The target is a DUF982 domain-containing protein from Frigidibacter, possibly just one domain of it: MADWIKAVRLADDHGGRGILSVRGPVQAEVLMSSDRWPGVEGQKMSEARRLNLFAITGLVADEVARNAFVAAAREGGLRIIES

The starting nanobody, numbered sequentially along the chain: QVQLVESGGGLVQAGASLRLSCAASGSLSIYKILMIGWYRQAPGKQRELVAAILSEDDKTNYADSVKGRFTISRDRAKNMVYLQMNSLKPEDTAVYYCNFLLRRGSRLPTSWGQGTQVTVSS

A model of the two together, with the target as the first chain:
């Protein structure tokens, strides 16, 4: 249940909220389940929430959960900032 | 503190059915339950997910090896979770554990029970 080796950094170009940094499956679930999620919900978000919950319990590799979270962010119109 | 107690395991013949129960007690009211899962661990193998149910919408997920044979369900009023296991096979032999993934604020603690043994003879 460790943080990802490389955090996911997100920009909400339309919301003006600056850059969000998500370090692992716990932060991803907290963000996606909050009223503060800046992206639009869709099928990728539903899958990302499921896979990140599985990653928190150790059943899915952390990188699988990270990739799903990135897909959800893109579906929601957020831009991934490469570091 | 949340305590989990699994029950319902036993020795059965291939093709038989068993129903596992998981009773949750303790300080559940201070947590939001995010997911409940049944896991199993055979000797010399890693613990694996068998079935999970998401608390928000009751959507379920199953390992491919048990799809169509196992059903997870819950009784929210009693804080009980069940695993109906049909058409049991020798490869289903394992210790079965339930697990509650909980949330309090920004913390997502998990809770595990002691397990219940299921043995399926050919």
């Amino acid at each position: 249940m460790a943080d990802w080796i490389k955090a996911v950094r997100l920009a909400d170009d339309h919301g003006g909220r600056g850059i969000l940094s998500v370090r692992g499956p716990v932060q991803a679930e907290v963000l996606m389940s909050s009223d503060r999620w800046p992206g639009v919900e869709g099928q990728k978000m539903s899958e990302a929430r499921r896979l990140n919950l599985f990653a928190i319990t150790g059943l899915v590799a952390d990188e699988v959960a990270r990739n799903a979270f990135v897909a959800a962010a893109r579906e929601g119109g957020l831009r991934i900032i490469e570091s | 503190q949340v305590q989990l107690v699994e029950s319902g395991g036993g020795l059965v013949q291939a093709g038989a059915s068993l129903r596992l129960s998981c009773a949750a007690s303790g300080s559940l009211s201070i947590y939001k339950i995010l997911m409940i899962g049944w896991y199993r661990q055979a000797p010399g193998k890693q613990r694996e997910l068998v079935a999970a149910i998401l608390s928000e919408d009751d959507k379920t997920n199953y390992a491919d090896s048990v799809k169509g044979r196992f059903t997870i369900s819950r009784d929210r009023a009693k804080n009980m979770v069940y695993l109906q296991m049909n058409s049991l096979k020798p490869e289903d032999t394992a210790v079965y554990y339930c697990n509650f993934l909980l949330r309090r604020g920004s913390r997502l603690p998990t809770s595990w029970g002691q397990g219940t043994q299921v043995t399926v003879s050919s």

None of these binders has been made or tested, so every structure and binding effect below is a prediction.

## Mutant 1: position 52

The first change is A to I at position 52, in the binder's CDR2. The starting design, our first parent, has no reliable placement on the target, so A52 has no known partners.

In silico, the mutant's affinity declines relative to the parent. Its placement is uncertain too, leaving no contacts to explain the result. We keep A52.

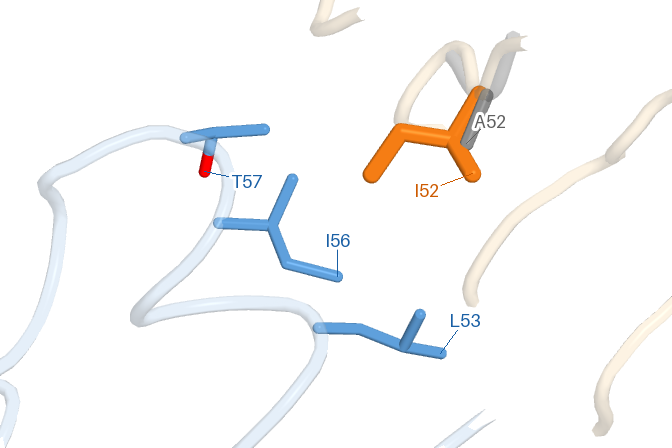
A to I at position 52, with the old binder laid onto the new pose near target L53, I56 and T57; close-ups show old side chains in gray, new ones in orange and target residues in blue. Here and below, any dashes link polar atoms that lie close in one sampled model; the description keeps to bonds found in a majority of the models.

## Mutant 2: position 56

E to R at position 56 reverses a charge in CDR2. With the parent's position unresolved, we cannot say what the glutamate touches.

In the modelled complex, this change enhances affinity, and the mutant becomes the parent. The binder now settles into a definite pose, with R56 forming a salt bridge to the target's E41. That pairing probably outweighs the cost of sitting near the target's positive R49.

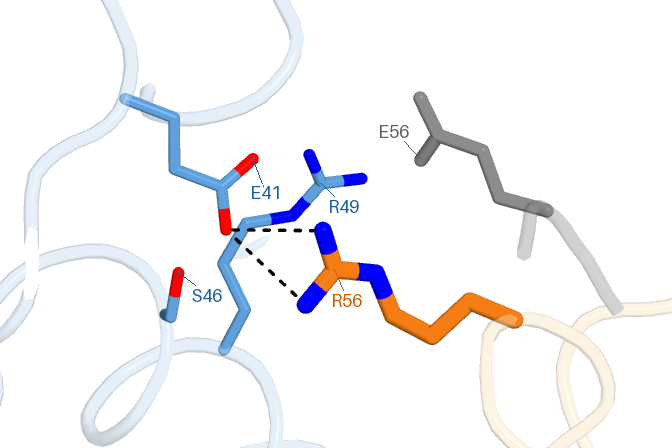
E to R at position 56, with target E41, S46 and R49.

## Mutant 3: position 34

Next comes L to K at position 34, in CDR1. The leucine rests against the target's L53.

The predicted outcome is a loss of binding, so the parent stays. The mutant no longer docks convincingly. Perhaps this version of the interface cannot spare a hydrophobic contact in exchange for a charge.

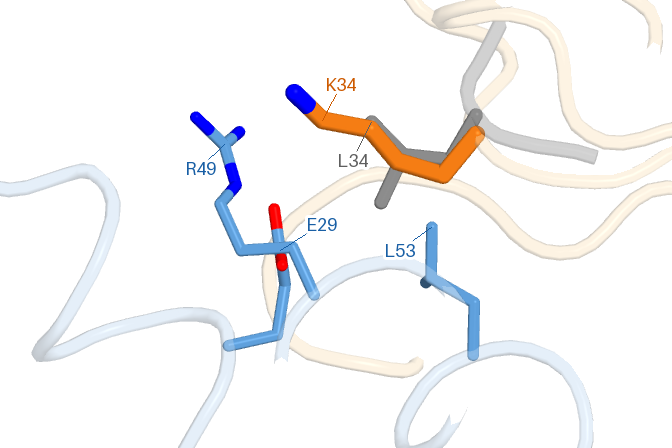
L to K at position 34, laid onto the earlier design's pose, with target E29, R49 and L53.

## Mutant 4: position 59

K to V at position 59 replaces a CDR2 lysine that lies against the target's R50.

Computed affinity improves over the parent, and V59 is carried forward. The valine keeps the contact with R50 and adds the target's F54. It likely helps by removing a positive charge beside an arginine while offering nonpolar surface to an aromatic ring.

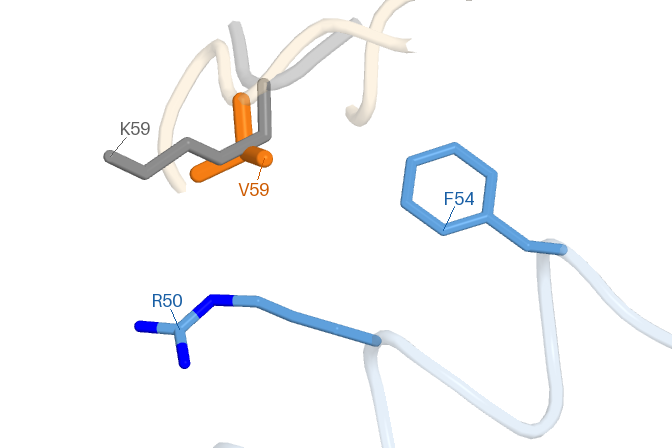
K to V at position 59, with target R50 and F54.

## Mutant 5: positions 34 and 103

This mutant combines L to K at position 34 with R to Q at position 103, in CDR3. The binder's L34 contacts target L53. Its R103 leans on target V30 and hydrogen-bonds to that residue's backbone and to S33.

Together, the changes are predicted to enhance affinity, and both enter the parent. K34 lies along the target's E29 and forms a salt bridge with it, although target R49 is close. Q103 only grazes S33, and the binder's L108 loses its hold on target V26.

The same lysine fared worse in mutant 3, so context matters. Removing R103 may make another positive charge easier to accommodate, but V59 has also arrived since then, and no single change can take the credit.

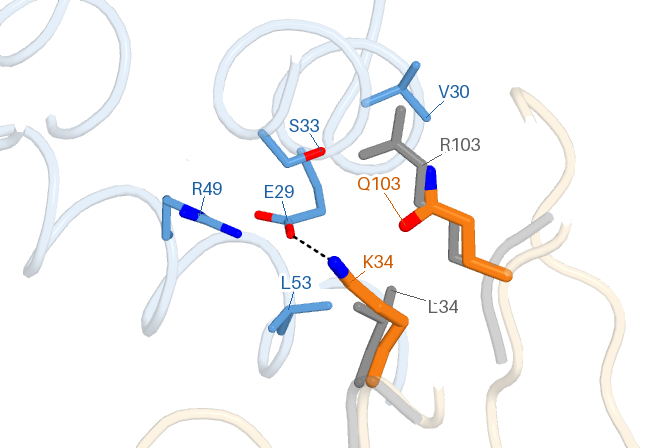
L to K at position 34 and R to Q at position 103, with target E29, V30, S33, R49 and L53.

## Mutant 6: positions 54 and 108

Here we have L to N at position 54, in CDR2, and L to V at position 108, in CDR3. The binder's L54 nestles among target R50, L53 and F54, while L108 just brushes target V26, V30 and I56.

The expected outcome is a large loss of binding, and neither change is kept. The model can no longer place the binder reliably. A polar asparagine in a largely hydrophobic patch is a plausible cause, though the two changes are not separated here.

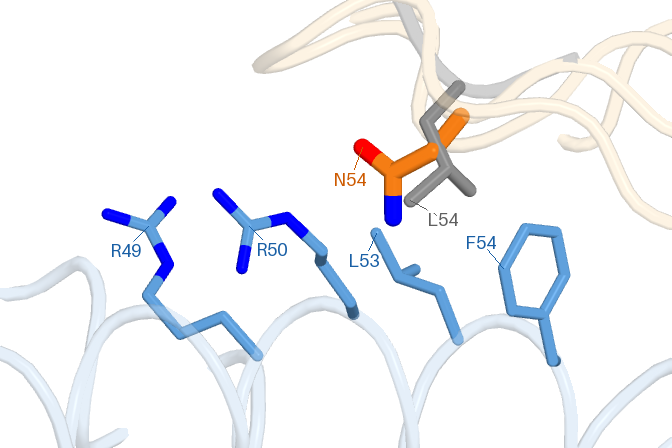
L to N at position 54, laid onto the earlier design's pose, with target R49, R50, L53 and F54.

## Mutant 7: position 30

I to K at position 30 alters a CDR1 residue that has no lasting contact with the target.

In silico, affinity is on par with the parent, which we retain. The lysine finds no partner either, which probably explains the indifference. The binder's L108 regains contact with target V26, without evident benefit.

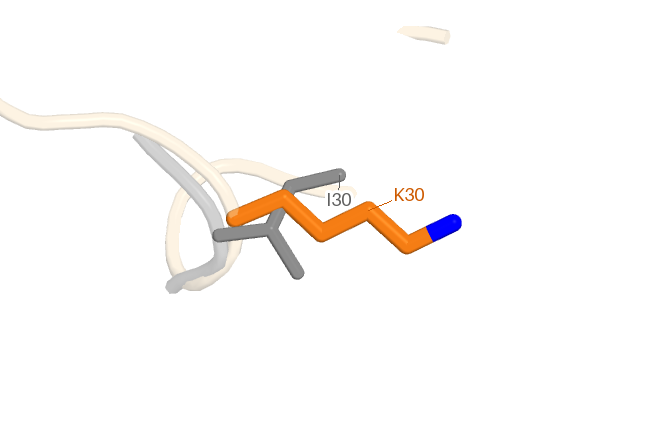
I to K at position 30, with no target residue close enough to draw.

## Mutant 8: position 109

P to F at position 109 swaps out a CDR3 proline that also stays clear of the target.

The change enhances modelled affinity, giving us a new parent. F109 makes no consistent target contact itself, but its neighbor L108 now sits against target V26 and V30. Proline restricts the backbone, so replacing it may let the loop settle differently.

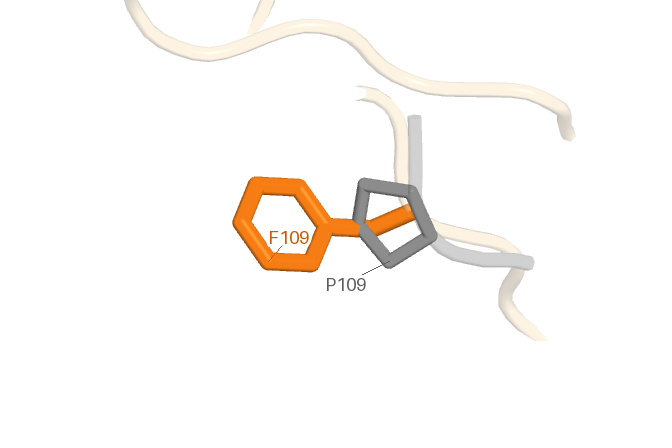
P to F at position 109, with no target residue close enough to draw.

## Mutant 9: position 35

M to I at position 35 changes a CDR1 side chain that lies across the target's L53 and T57.

The predicted outcome is weaker binding, so M35 stays. Isoleucine reaches the same residues, and the binder's L101 even picks up target I56, so the contacts alone do not explain the loss. Flexible, unbranched methionine may simply fit better.

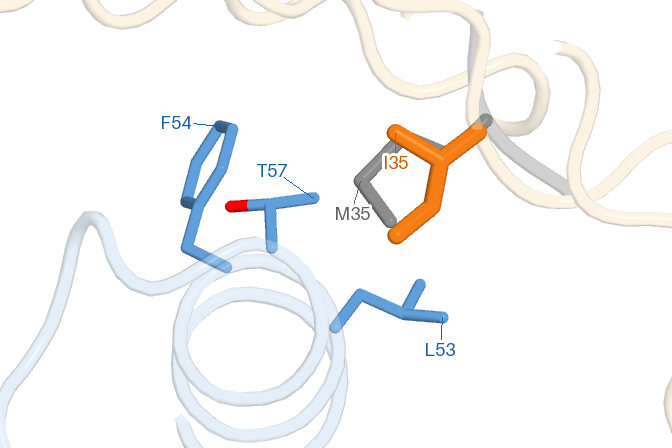
M to I at position 35, with target L53, F54 and T57.

## Mutant 10: position 61

N to Q at position 61 lengthens a CDR2 side chain that touches the target's F54 and L59.

Computed affinity falls below the parent's, and we keep N61. Glutamine has the same partners, and the binder's L101 again gains target I56. No lost contact accounts for the decline, though the longer amide may sit less comfortably.

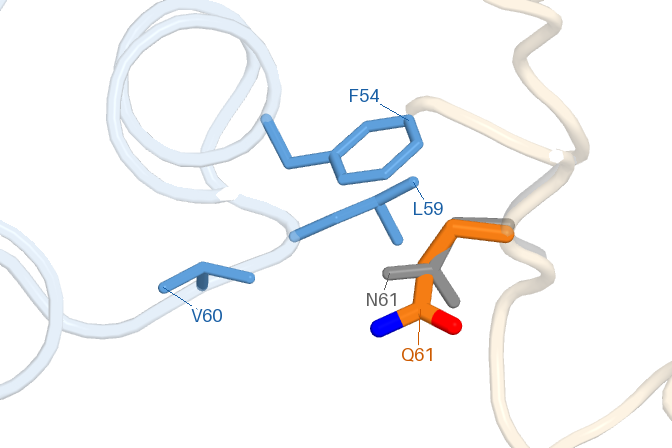
N to Q at position 61, with target F54, L59 and V60.

## Mutant 11: position 34

Now we try K to R at position 34. The parent's lysine makes a salt bridge with target E29, close to target R49.

In the modelled complex, this change sharply reduces affinity, and the lysine remains. Arginine keeps both the salt bridge and the like-charged neighbor, so the contacts offer no clear explanation. Its broad guanidinium group may be harder to fit beside R49.

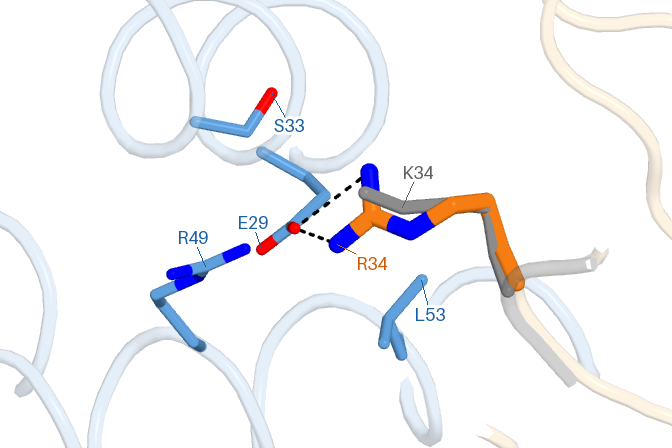
K to R at position 34, with target E29, S33, R49 and L53.

## Mutant 12: positions 57 and 60

Two CDR2 changes come together: D to E at position 57 and T to V at position 60. The binder's D57 forms a salt bridge with target R50, and T60 skims target F54.

The outcome is a large predicted loss of binding, and the parent stands. E57 loses the salt bridge and ends up near the target's negative E41, while V60 falls out of contact. The binder's A52 and V59 come away from target F54, although its M35 gains that ring and its L101 gains target I56. Trading attraction for repulsion probably hurts, but the valine could also contribute to the rearrangement.

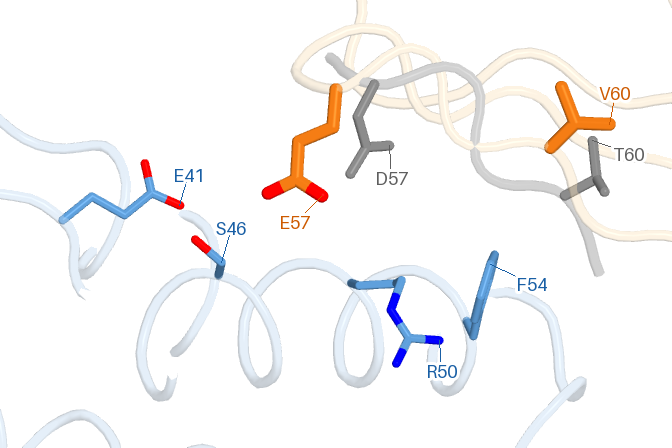
D to E at position 57 and T to V at position 60, with target E41, S46, R50 and F54.

## Mutant 13: position 108

L to T at position 108 puts a smaller, more polar residue where leucine meets the target's V26 and V30.

In silico, affinity is about level with the parent, so L108 stays. Threonine makes only glancing contact with those valines. Close packing here seems to matter little, which also cautions against crediting it for the gain in mutant 8.

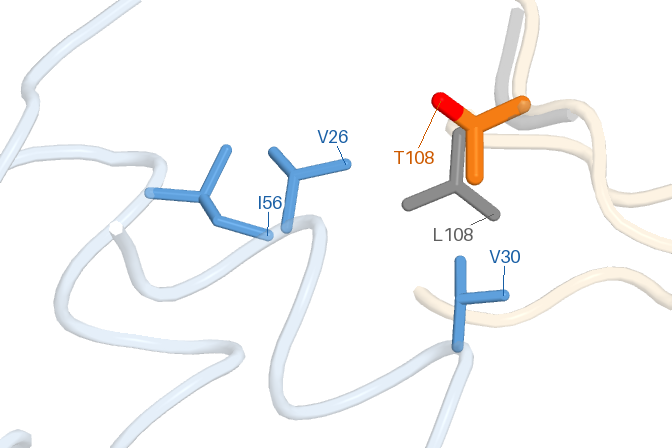
L to T at position 108, with target V26, V30 and I56.

## Mutant 14: positions 108 and 110

This mutant pairs L to V at position 108 with T to D at position 110, both in CDR3. The leucine contacts target V26 and V30, while the threonine has no regular partner.

The pair is predicted to enhance affinity and is carried forward. V108 holds on to V26 alone, D110 lightly touches target M1, and the binder's L101 meets target I56. That last contact has also appeared in mutants that fared worse, so the source of the gain is unclear. Valine's acceptance here does point toward the asparagine as the problem in mutant 6.

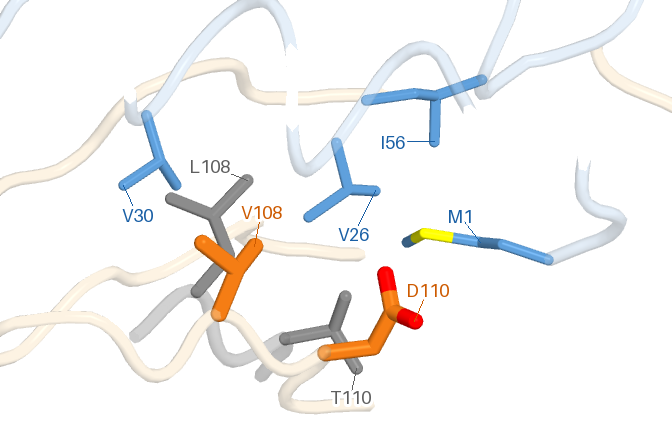
L to V at position 108 and T to D at position 110, with target M1, V26, V30 and I56.

## Mutant 15: position 54

L to Y at position 54 brings an aromatic ring to the spot where leucine touches target R50, L53 and F54.

The computed outcome is a severe loss of binding, and we keep the leucine. The mutant has no dependable pose. Tyrosine is probably too bulky for a site that leucine already fills well.

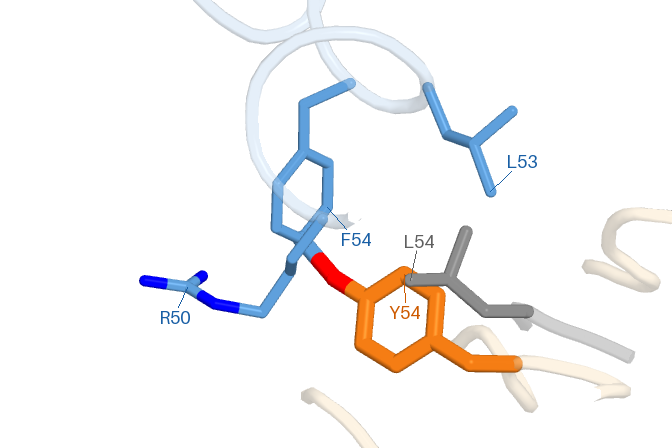
L to Y at position 54, laid onto the earlier design's pose, with target R50, L53 and F54.

## Mutant 16: positions 101 and 110

In CDR3, we change L to Y at position 101 and D back to T at position 110. The binder's L101 rests on target I56, and D110 grazes target M1.

Predicted affinity declines relative to the parent, so both changes are dropped. Y101 still reaches I56, while T110 loses touch with the target. The larger ring, the missing negative charge, or both could be responsible.

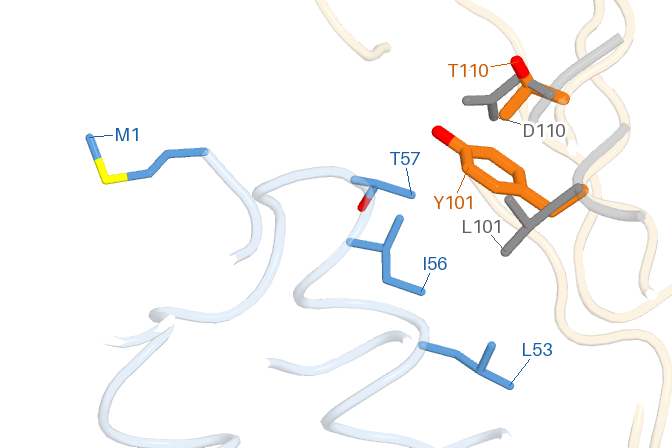
L to Y at position 101 and D to T at position 110, with target M1, L53, I56 and T57.

## Mutant 17: positions 34 and 54

Here K to H at position 34 joins L to V at position 54. The lysine is salt-bridged to target E29, and the leucine sits among target R50, L53 and F54.

In the modelled complex, the pair greatly reduces affinity, and the parent is retained. H34 touches target E29 and L53, but a hydrogen bond to E29 replaces the salt bridge. V54 keeps leucine's partners, and the binder's K32 gains a hydrogen bond to the backbone of target S33. Both a mostly neutral histidine and a shorter valine could weaken the interface, and we cannot separate their effects.

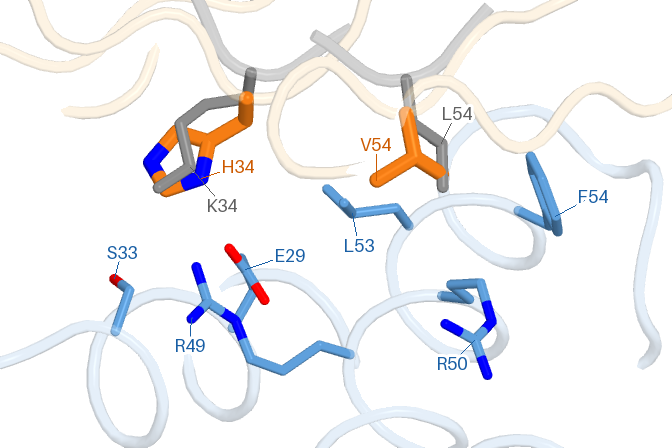
K to H at position 34 and L to V at position 54, with target E29, S33, R49, R50, L53 and F54.

## What the target wants

The best design is mutant 14, which carries K34, R56, V59, Q103, V108, F109 and D110. It has a confidently modelled interface and is predicted to bind far better than the starting nanobody.

Its sequence is: QVQLVESGGGLVQAGASLRLSCAASGSLSIYKIKMIGWYRQAPGKQRELVAAILSRDDVTNYADSVKGRFTISRDRAKNMVYLQMNSLKPEDTAVYYCNFLLQRGSRVFDSWGQGTQVTVSS

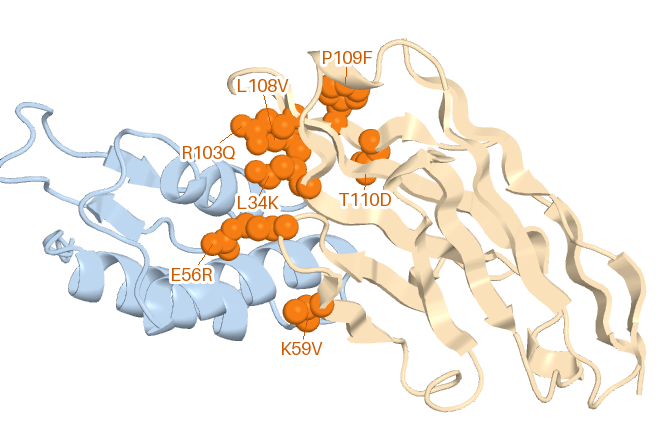
The final complex, with the target in pale blue, the binder in pale orange and side chains that differ from the start as orange spheres.

The predictions favor modestly sized, mostly nonpolar side chains over the target's helical patch of L53, F54, I56 and T57. On the binder, that means leucine at 54, methionine at 35, valine at 59 and leucine at 101, supported by A52, N61 and the framework's L49. Position 54 looks especially demanding, since every mutant that replaces its leucine fares much worse, although only tyrosine is tried alone.

Around that patch, the models favor well-placed charges: binder K34 for target E29, binder R56 for target E41, and binder D57 for target R50. The benefit of K34 depends on the rest of the design. CDR3 appears more forgiving at 108, near target V26, and the favored F109 and D110 make little or no direct contact.

The things to avoid, on these predictions, are a bulky or polar residue at binder position 54, a negative charge near target E41, and lysine at binder position 59 beside target R50. Conservative swaps deserve caution too: isoleucine at 35, glutamine at 61 and arginine at 34 all keep their partners yet lower the predicted affinity.